A surface that mixes greasy side chains with amides and acids poses a chemical problem: covering the greasy ones is favorable, but each polar group buried alongside them loses water and needs a new partner. Our site is such a surface, on a bacterial DUF2513 domain-containing protein, and our binder is a nanobody. All the structures and effects here come from computational prediction and scoring of the interface, not from measurement.

The target: MKRDMNLIRHLLAYVEEQPAGSIVQQVTVPDGTDGPTVGEHIDLMIERRLIEGDVVDVNAPAFVIQRLTWEGHDFLQAVQNDTVWQKILGKAKDLGGSMTLEIAKELGKKYLMEIAGV

The starting nanobody: QVQLVESGGGLVQAGGSLRLSCAASESLSNILIMGWFRQAPGPEREFVATIIINKGKAYYRNSVKGRFTISRDNAKNTVYLQMNNMKPEDTAVYYCAAIAKGDNVPGLLYGYWGQGTQVTVSS

Co-folded model of the target and the binder:
């Protein structure tokens, strides 16, 4: 299963939209995304400390998401701008497909500064 | 098929305590997650607490954290909700719900629900 950076960005934004103190046990996903793919990405995001929670069954999926972490908020802030995100995806495509979360975040900061004229 | 039966509801004065029980018809080892939800007069059931059965790890709605405790007793196939320092806004029908191993219900996380137990907190 390949990491889907669009799915990761989508899931982070979805969790951020939820009221403070709420819990997320179900998510909306783009058409054609299967349950195991959603579960694996949530598990990876927990492992990477972007969100707090647990995946109980990757295949159902069954999970609990409590909140974004500080790192999750910082990543989302760097990549949530659609213009910035399209530049990041374009760069990833130029480099042969995918890139790490760390590189995506740093490109996000760079492109945000460029758009702001800094 | 999992059947869930709640008990322990009733009338309590503000500041008082109640303990709800949810007995499962199957071993808790066949259950991934159990949770408590409540419904006051209004549109939707509200999440209260959940427990991941194999880890014993609990998550709470922010407004009940520190007052309510969810726990499990694997020998009795039962999950409990201890409700302390109760407030009138806790008045609702409380539902137990479960996600069992092998369930795949996209868009509907909990596949099994009890019939509910009324909790009323008087001022």
């Amino acid at each position: 299963m390949k990491r889907d950076m669009n799915l990761i960005r989508h899931l982070l934004a979805y969790v951020e939209e939820q009221p403070a103190g709420s819990i997320v046990q179900q998510v909306t996903v783009p058409d054609g995304t299967d349950g195991p793919t959603v579960g694996e990405h949530i598990d990876l995001m927990i492992e990477r400390r972007l969100i707090e929670g647990d995946v109980v069954d990757v295949n159902a999926p069954a999970f609990v998401i409590q909140r974004l972490t500080w790192e999750g908020h910082d990543f989302l802030q760097a990549v949530q701008n659609d213009t910035v995100w399209q530049k990041i995806l374009g760069k990833a495509k130029d480099l042969g497909g995918s890139m790490t979360l760390e590189i995506a975040k740093e490109l996000g900061k760079k492109y945000l500064m460029e758009i702001a004229g800094v | 098929q999992v059947q869930l039966v709640e008990s322990g509801g009733g009338l309590v004065q503000a500041g008082g305590s109640l303990r709800l029980s949810c007995a499962a018809s199957e071993s808790l080892s066949n259950i991934l997650i159990m949770g408590w939800f409540r419904q006051a007069p209004g549109p939707e059931r509200e999440f209260v607490a959940t427990i991941i059965i194999n880890k014993g790890k609990a998550y709470y709605r922010n407004s009940v954290k520190g007052r309510f405790t969810i726990s499990r007793d694997n020998a009795k196939n039962t999950v409990y909700l201890q409700m302390n320092n109760m407030k009138p806004e806790d008045t609702a029908v409380y539902y137990c719900a479960a996600i069992a191993k092998g369930d795949n219900v996209p868009g509907l996380l909990y596949g099994y629900w009890g019939q509910g137990t009324q909790v009323t907190v008087s001022s």

Numbering runs sequentially along each chain, without an antibody scheme. At the start, the binder's CDR1 rests on target Val56, CDR2 meets the strand residues around target Asp54 and Val64, and CDR3 reaches target Gln25 and Gln26. Each variant is compared with the parent sequence, the best design so far.

## Positions 105 and 110

With V105S + Y110E, both in CDR3, predicted affinity rises. Binder Tyr110 gives up its packing and hydrogen bond with target Gln25, and neither new residue makes a steady contact. Instead the pose shifts: binder Leu32 and Ile33 gain target Ala62, and Ile33 also reaches target Phe63, while binder Lys55 loses its salt bridge to target Asp54. The added hydrophobic packing may explain the gain, though we cannot separate the edits. Both carry forward.

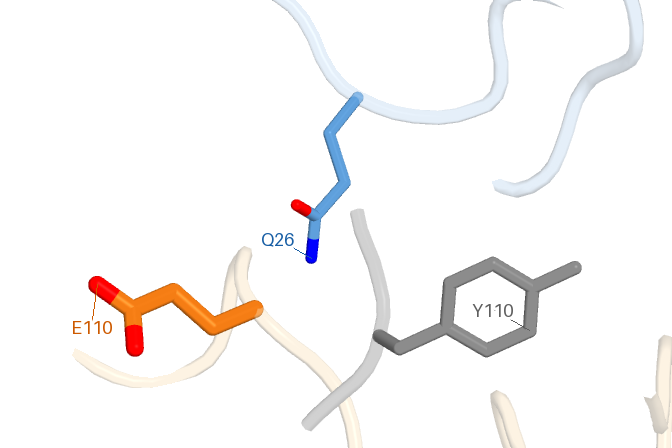
Y110E near target Gln26, with the old binder laid onto the new pose; old side chains are gray, new ones orange and target residues blue. Dashes in these pictures mark polar contacts in a single prediction; some don't hold up in repeat predictions, and the text doesn't count them.

## Positions 104 and 110

N104T + E110N leaves predicted affinity about the same. In CDR3, position 104 trades packing on target Pro36 for target Ala60, and binder Asn110 only grazes target Ala60 and Pro61. This looks like an even exchange, and the parent sequence stays.

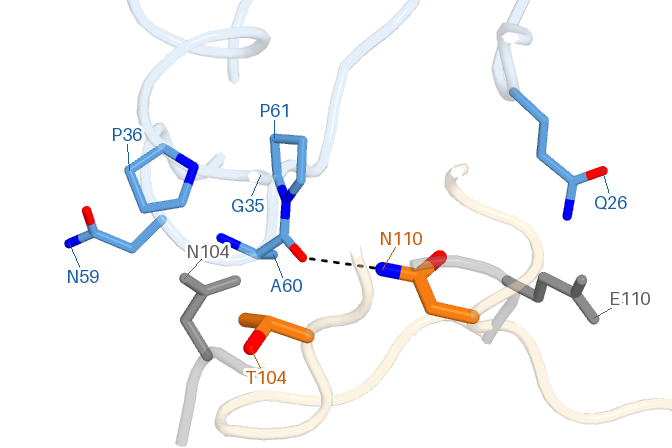
N104T + E110N, with target Gln26, Pro36, Ala60 and Pro61.

## Positions 32, 59 and 100

L32E + Y59E + A100V ranks far worse, and no reliable pose emerges. In the parent sequence, binder Leu32 covers target Val56, Asp57 and Ala62, while binder Tyr59 lies on target Ile23, Val64 and Gln66 and hydrogen-bonds to target Asp54. Binder Ala100 just brushes target Ala60. Placing glutamates beside the target's aspartates could cause repulsion, but no single edit can be blamed.

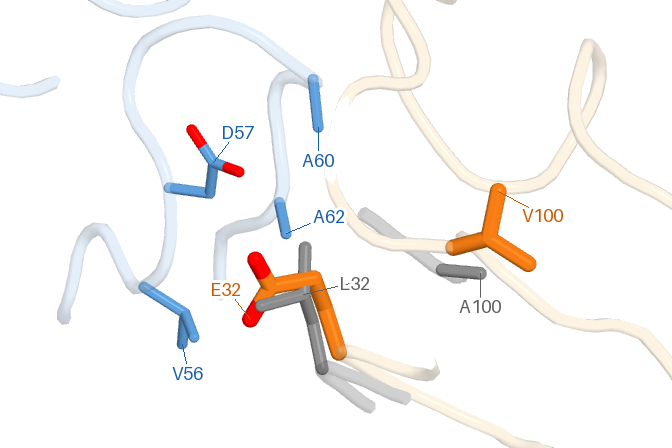
L32E and A100V, with target Val56, Asp57, Ala60 and Ala62.

## Positions 59 and 99

Predicted affinity falls sharply with Y59H + I99L. Binder His59 still packs on target Ile23 and Val64 and hydrogen-bonds to target Asp54, now also to Gln66. Position 99 in CDR3 is only lightly engaged before and after. But the pose shifts, pulling binder Ile33 off target Ala62 and Phe63 and breaking the hydrogen bond from binder Thr50 to target Gln25. Those distant losses probably matter more than the local changes, and we drop the variant.

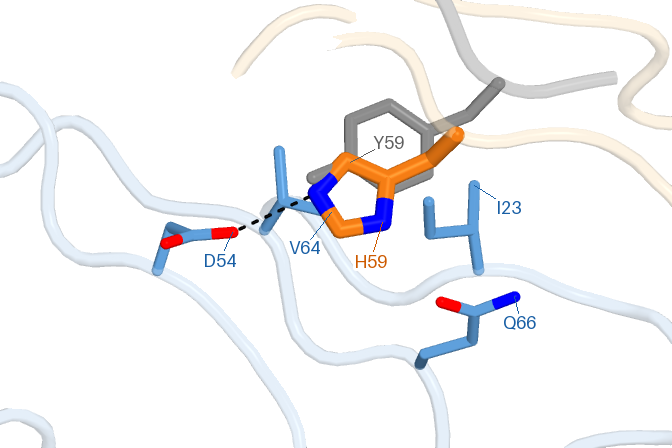
Y59H among target Ile23, Asp54, Val64 and Gln66.

## Position 108

L108F ranks about level with the parent sequence. Binder Leu108 hardly reaches target Ala60, whereas the phenylalanine packs on target Gln26. Nearby, binder Ser105 gains a backbone hydrogen bond with target Ala60, and binder Pro106 meets target Val38. These added contacts bring no clear benefit, so leucine stays.

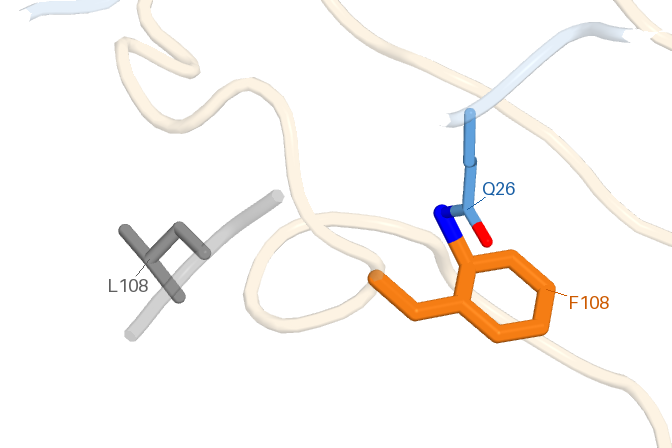
L108F beside target Gln26, with the old binder laid onto the new pose.

## Position 106

P106L increases predicted affinity. The CDR3 proline has no steady contact in the parent sequence. Leucine packs on target Val29 and Val38, and its backbone hydrogen-bonds to target Gln26 and to the backbone of target Val27. Binder Ser105 and Gly107 add backbone hydrogen bonds too, and the Lys55 salt bridge to target Asp54 returns.

Leucine supplies a backbone NH that proline lacks, plus a longer hydrophobic reach. Together these plausibly seat the loop against the target. The edit carries forward.

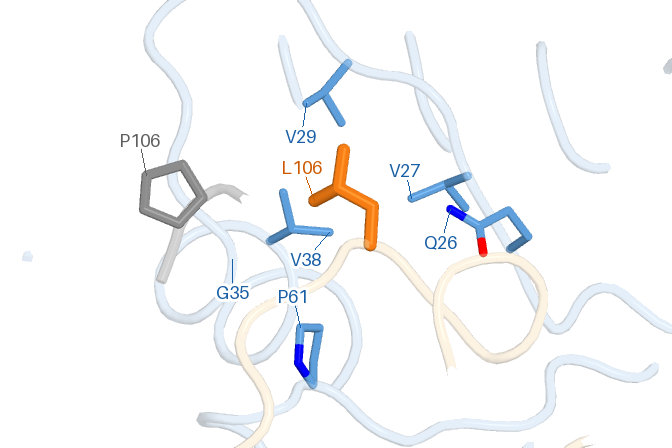
P106L, with the old binder laid onto the new pose and target Gln26, Val27, Val29 and Val38 nearby.

## Positions 50 and 104

The modelled interface deteriorates with T50I + N104D. Binder Thr50, in CDR2, packs on target Gln25 and hydrogen-bonds to it. Isoleucine has no hydroxyl and contacts target Val64 instead. Position 104 is marginal with either residue. Depriving the target's amide of a partner is a likely cost, although the new charge could contribute. Neither edit is kept.

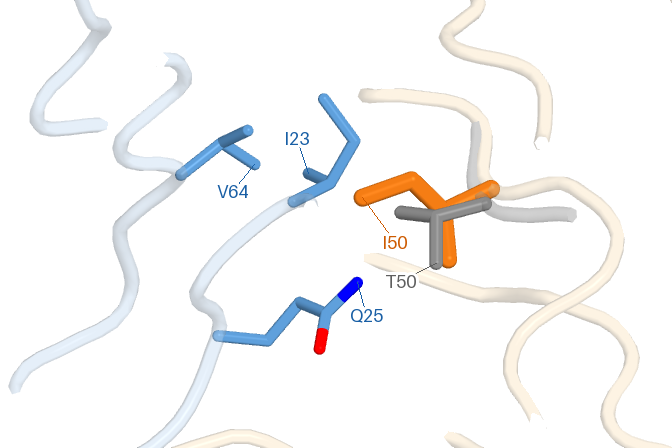
T50I, with target Ile23, Gln25 and Val64.

## Positions 52, 59 and 107

I52A + Y59I + G107L ranks far below the parent sequence, and its pose is too uncertain to read. Binder Ile52 had packed on target Asp54 and Val56, binder Tyr59 had spanned target Ile23, Val64 and Gln66, and the backbone of binder Gly107 had bonded to target Gln26. Shrinking the CDR2 side chains may leave gaps, and replacing glycine may strain CDR3, but we cannot tell which matters.

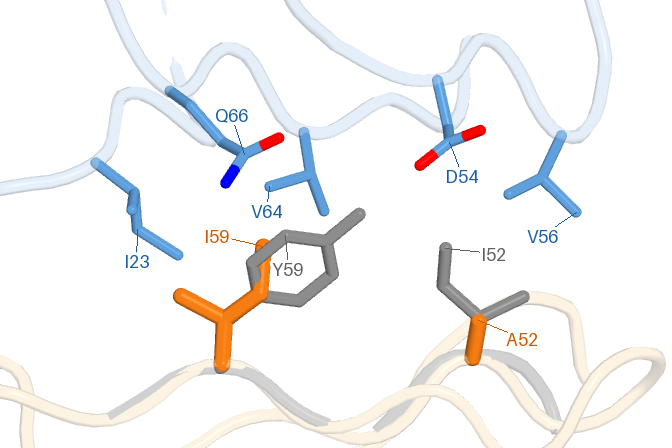
Y59I and I52A laid onto the earlier design's pose, with target Ile23, Asp54, Val56, Val64 and Gln66.

## Position 33

For I33M, predicted affinity is essentially unchanged. Methionine keeps this CDR1 position on target Val56, Ala62 and Phe63 and extends to target Val64, while the salt bridge from binder Lys55 disappears. The patch seems to accept another hydrophobic shape without rewarding the extra reach. Isoleucine stays.

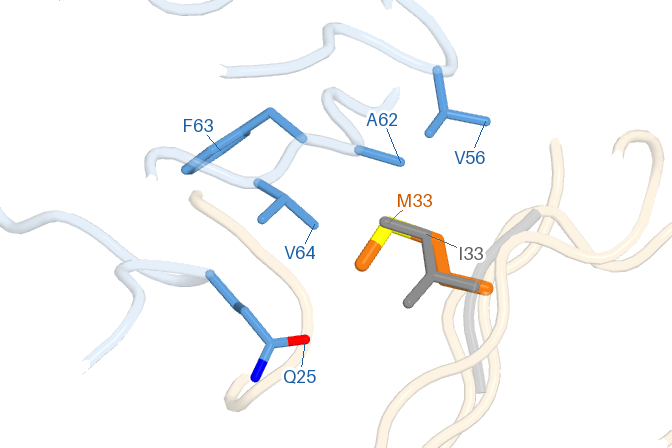
I33M against target Val56, Ala62, Phe63 and Val64.

## Positions 28 and 109

L28F + L109E makes no appreciable difference to the ranking. Binder position 28 has no steady contact either way. Binder Glu109, like the leucine, packs on target Gln26 and hydrogen-bonds to it through the backbone, an interaction that needs no particular side chain. The parent sequence stands.

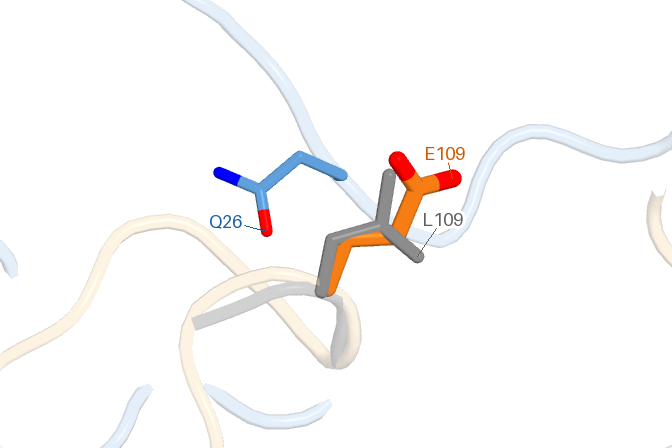
L109E beside target Gln26.

## Position 32

Predicted affinity holds steady with L32R. Arginine preserves the leucine's packing on target Val56, Asp57 and Ala62 and adds a salt bridge to Asp57. Binder Asn104 also gains hydrogen bonds to the target's backbone. Arginine's long aliphatic stem can apparently stand in for leucine, while the salt bridge may only repay the cost of shedding water. We keep leucine.

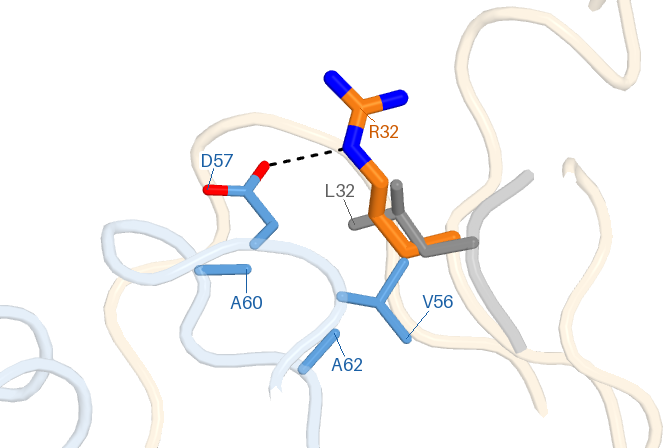
L32R, with target Val56, Asp57, Ala60 and Ala62.

## Position 59

Y59D ranks about the same as the parent sequence. Binder Asp59 keeps target Ile23 and Gln66, loses target Val64, and hydrogen-bonds to Gln66 instead of target Asp54. At target Gln25, binder Phe47 gains packing as binder Thr50 loses its hydrogen bond.

Tyrosine stays, but neither its ring nor that Thr50 bond appears indispensable. An acid is tolerated here, so we should be wary of blaming position 59 alone for the earlier large losses.

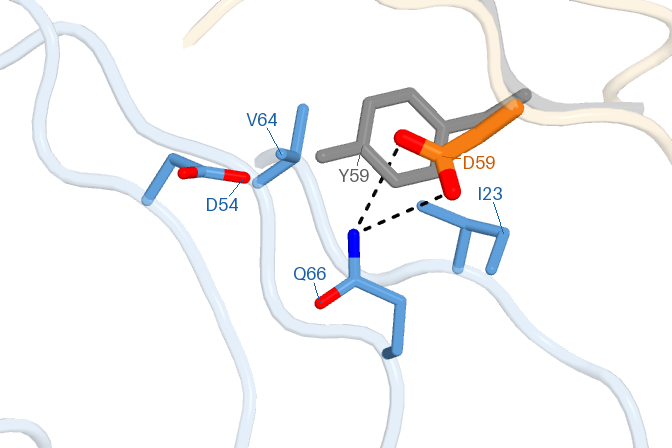
Y59D among target Ile23, Asp54, Val64 and Gln66.

## Positions 33, 99 and 109

With I33L + I99L + L109E, the modelled interface is neither better nor worse. Binder Leu33 retains target Ala62 but lets go of Val56 and Phe63. Binder Leu99 packs on target Ala62 as isoleucine does, and binder Glu109 preserves the contacts with target Gln26. Thinner CDR1 packing is evidently tolerable in this setting, perhaps offset by binder Phe47 meeting target Gln25. Nothing carries forward.

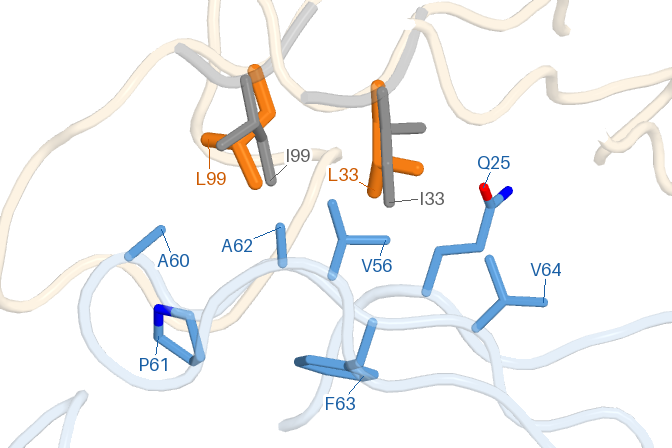
I33L and I99L, with target Val56, Ala62 and Phe63.

## Positions 99 and 106

Predicted affinity is much lower for I99P + L106T. Binder Pro99 loses target Ala62. Binder Thr106 hydrogen-bonds to target Gln26 and Val27 but no longer packs on target Val29 and Val38. Binder Leu32, Ile33 and Tyr59 each shed some packing as well. Polar contacts may be a poor substitute for covering those valines, or proline may distort the base of CDR3. We discard both edits.

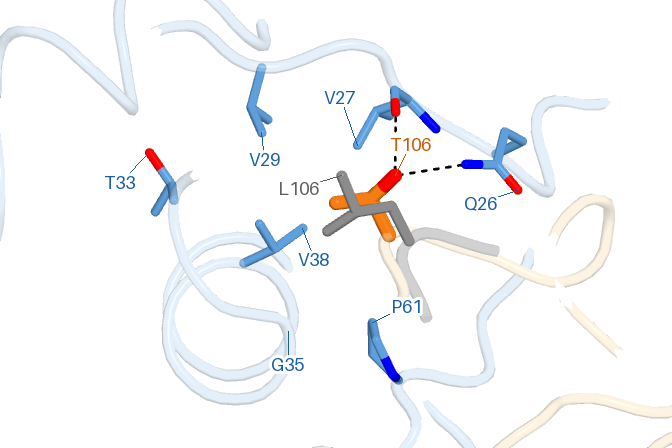
L106T, with target Gln26, Val27, Val29 and Val38.

## Positions 58, 99 and 108

The modelled interface improves with A58T + I99L + L108I. Binder position 58 makes no steady contact before or after, and position 99 stays on target Ala62. Binder Ile108 keeps the packing and backbone pairing with target Gln25 but loses a hydrogen bond to target Gln26.

In the framework, binder Phe47 gains target Ser22, and binder Asn62 pairs its backbone with target Gly21, while binder Ile52 and Lys55 release target Asp54. A subtle reseating may be responsible, but the contacts single out no edit. All three carry forward.

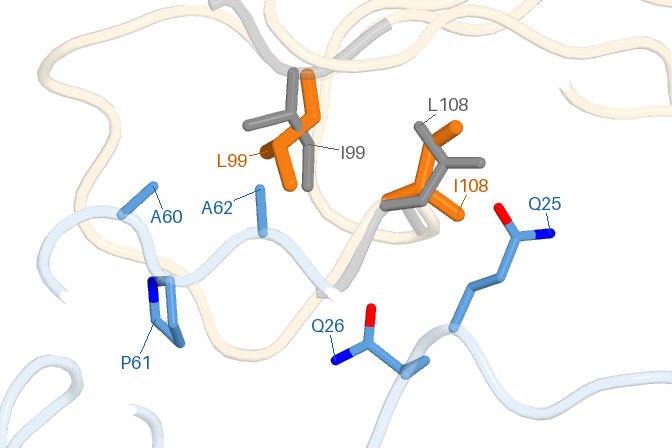
L108I and I99L, with target Gln25, Gln26 and Ala62.

## Position 109

L109H leaves predicted affinity about where it was. Histidine repeats the leucine's packing and backbone hydrogen bond with target Gln26, again suggesting that side-chain identity matters little here. Leucine stays.

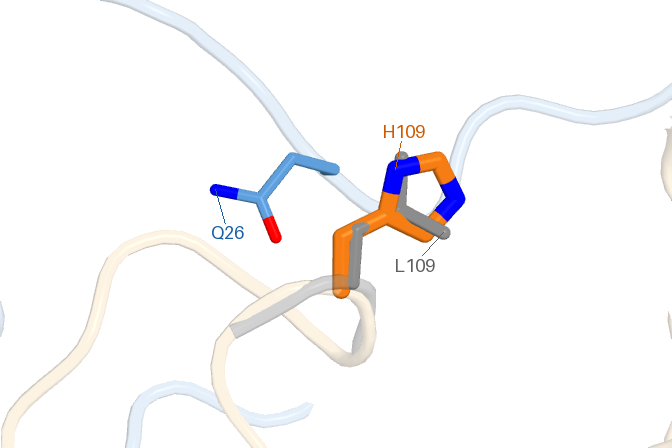
L109H beside target Gln26.

## What the predictions favor

The best design carries A58T + I99L + V105S + P106L + L108I + Y110E. It ranks far better than the start, with a confidently predicted interface.

Its sequence: QVQLVESGGGLVQAGGSLRLSCAASESLSNILIMGWFRQAPGPEREFVATIIINKGKTYYRNSVKGRFTISRDNAKNTVYLQMNNMKPEDTAVYYCAALAKGDNSLGILEGYWGQGTQVTVSS

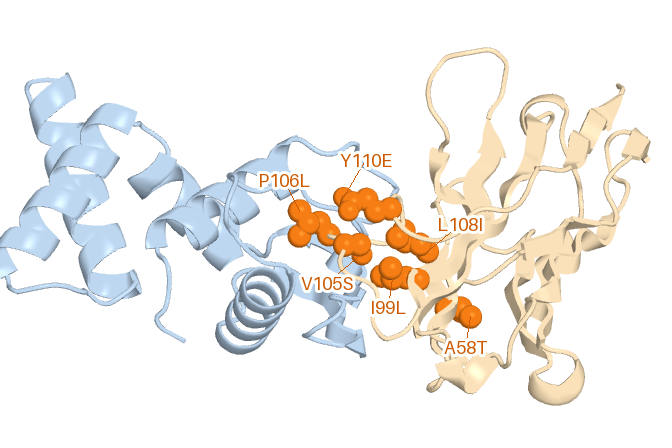
The final complex, with the target pale blue, the binder pale orange and side chains that differ from the start as orange spheres.

The predictions favor a CDR3 whose backbone bonds to the target: Ser105 with target Ala60, Leu106 with target Val27, Ile108 with target Gln25, and Leu109 and Glu110 with target Gln26. The clearest side-chain preference is leucine at binder position 106, covering target Val29 and Val38. Position 109 is permissive.

They also favor aliphatic packing from binder positions 32, 33, 52 and 99 across target Val56, Ala62 and Phe63, with some freedom of shape. Binder Thr50 offers target Gln25 a small polar partner, binder Tyr59 (or aspartate) lies against target Ile23 and Gln66, and binder Lys57 pairs with target Asp54. Framework residues Phe47 and Asn62 hold the target's Gly21 to Ile23 loop.

Proline at binder position 106 is disfavored. Combined edits also counsel caution about proline at 99, threonine at 106, an acid at 32, isoleucine at 50, alanine at 52, histidine at 59 and bulk at 107. Extra salt bridges or hydrogen bonds do not reliably raise predicted affinity; the predictions favor polar contacts that leave the hydrophobic packing in place.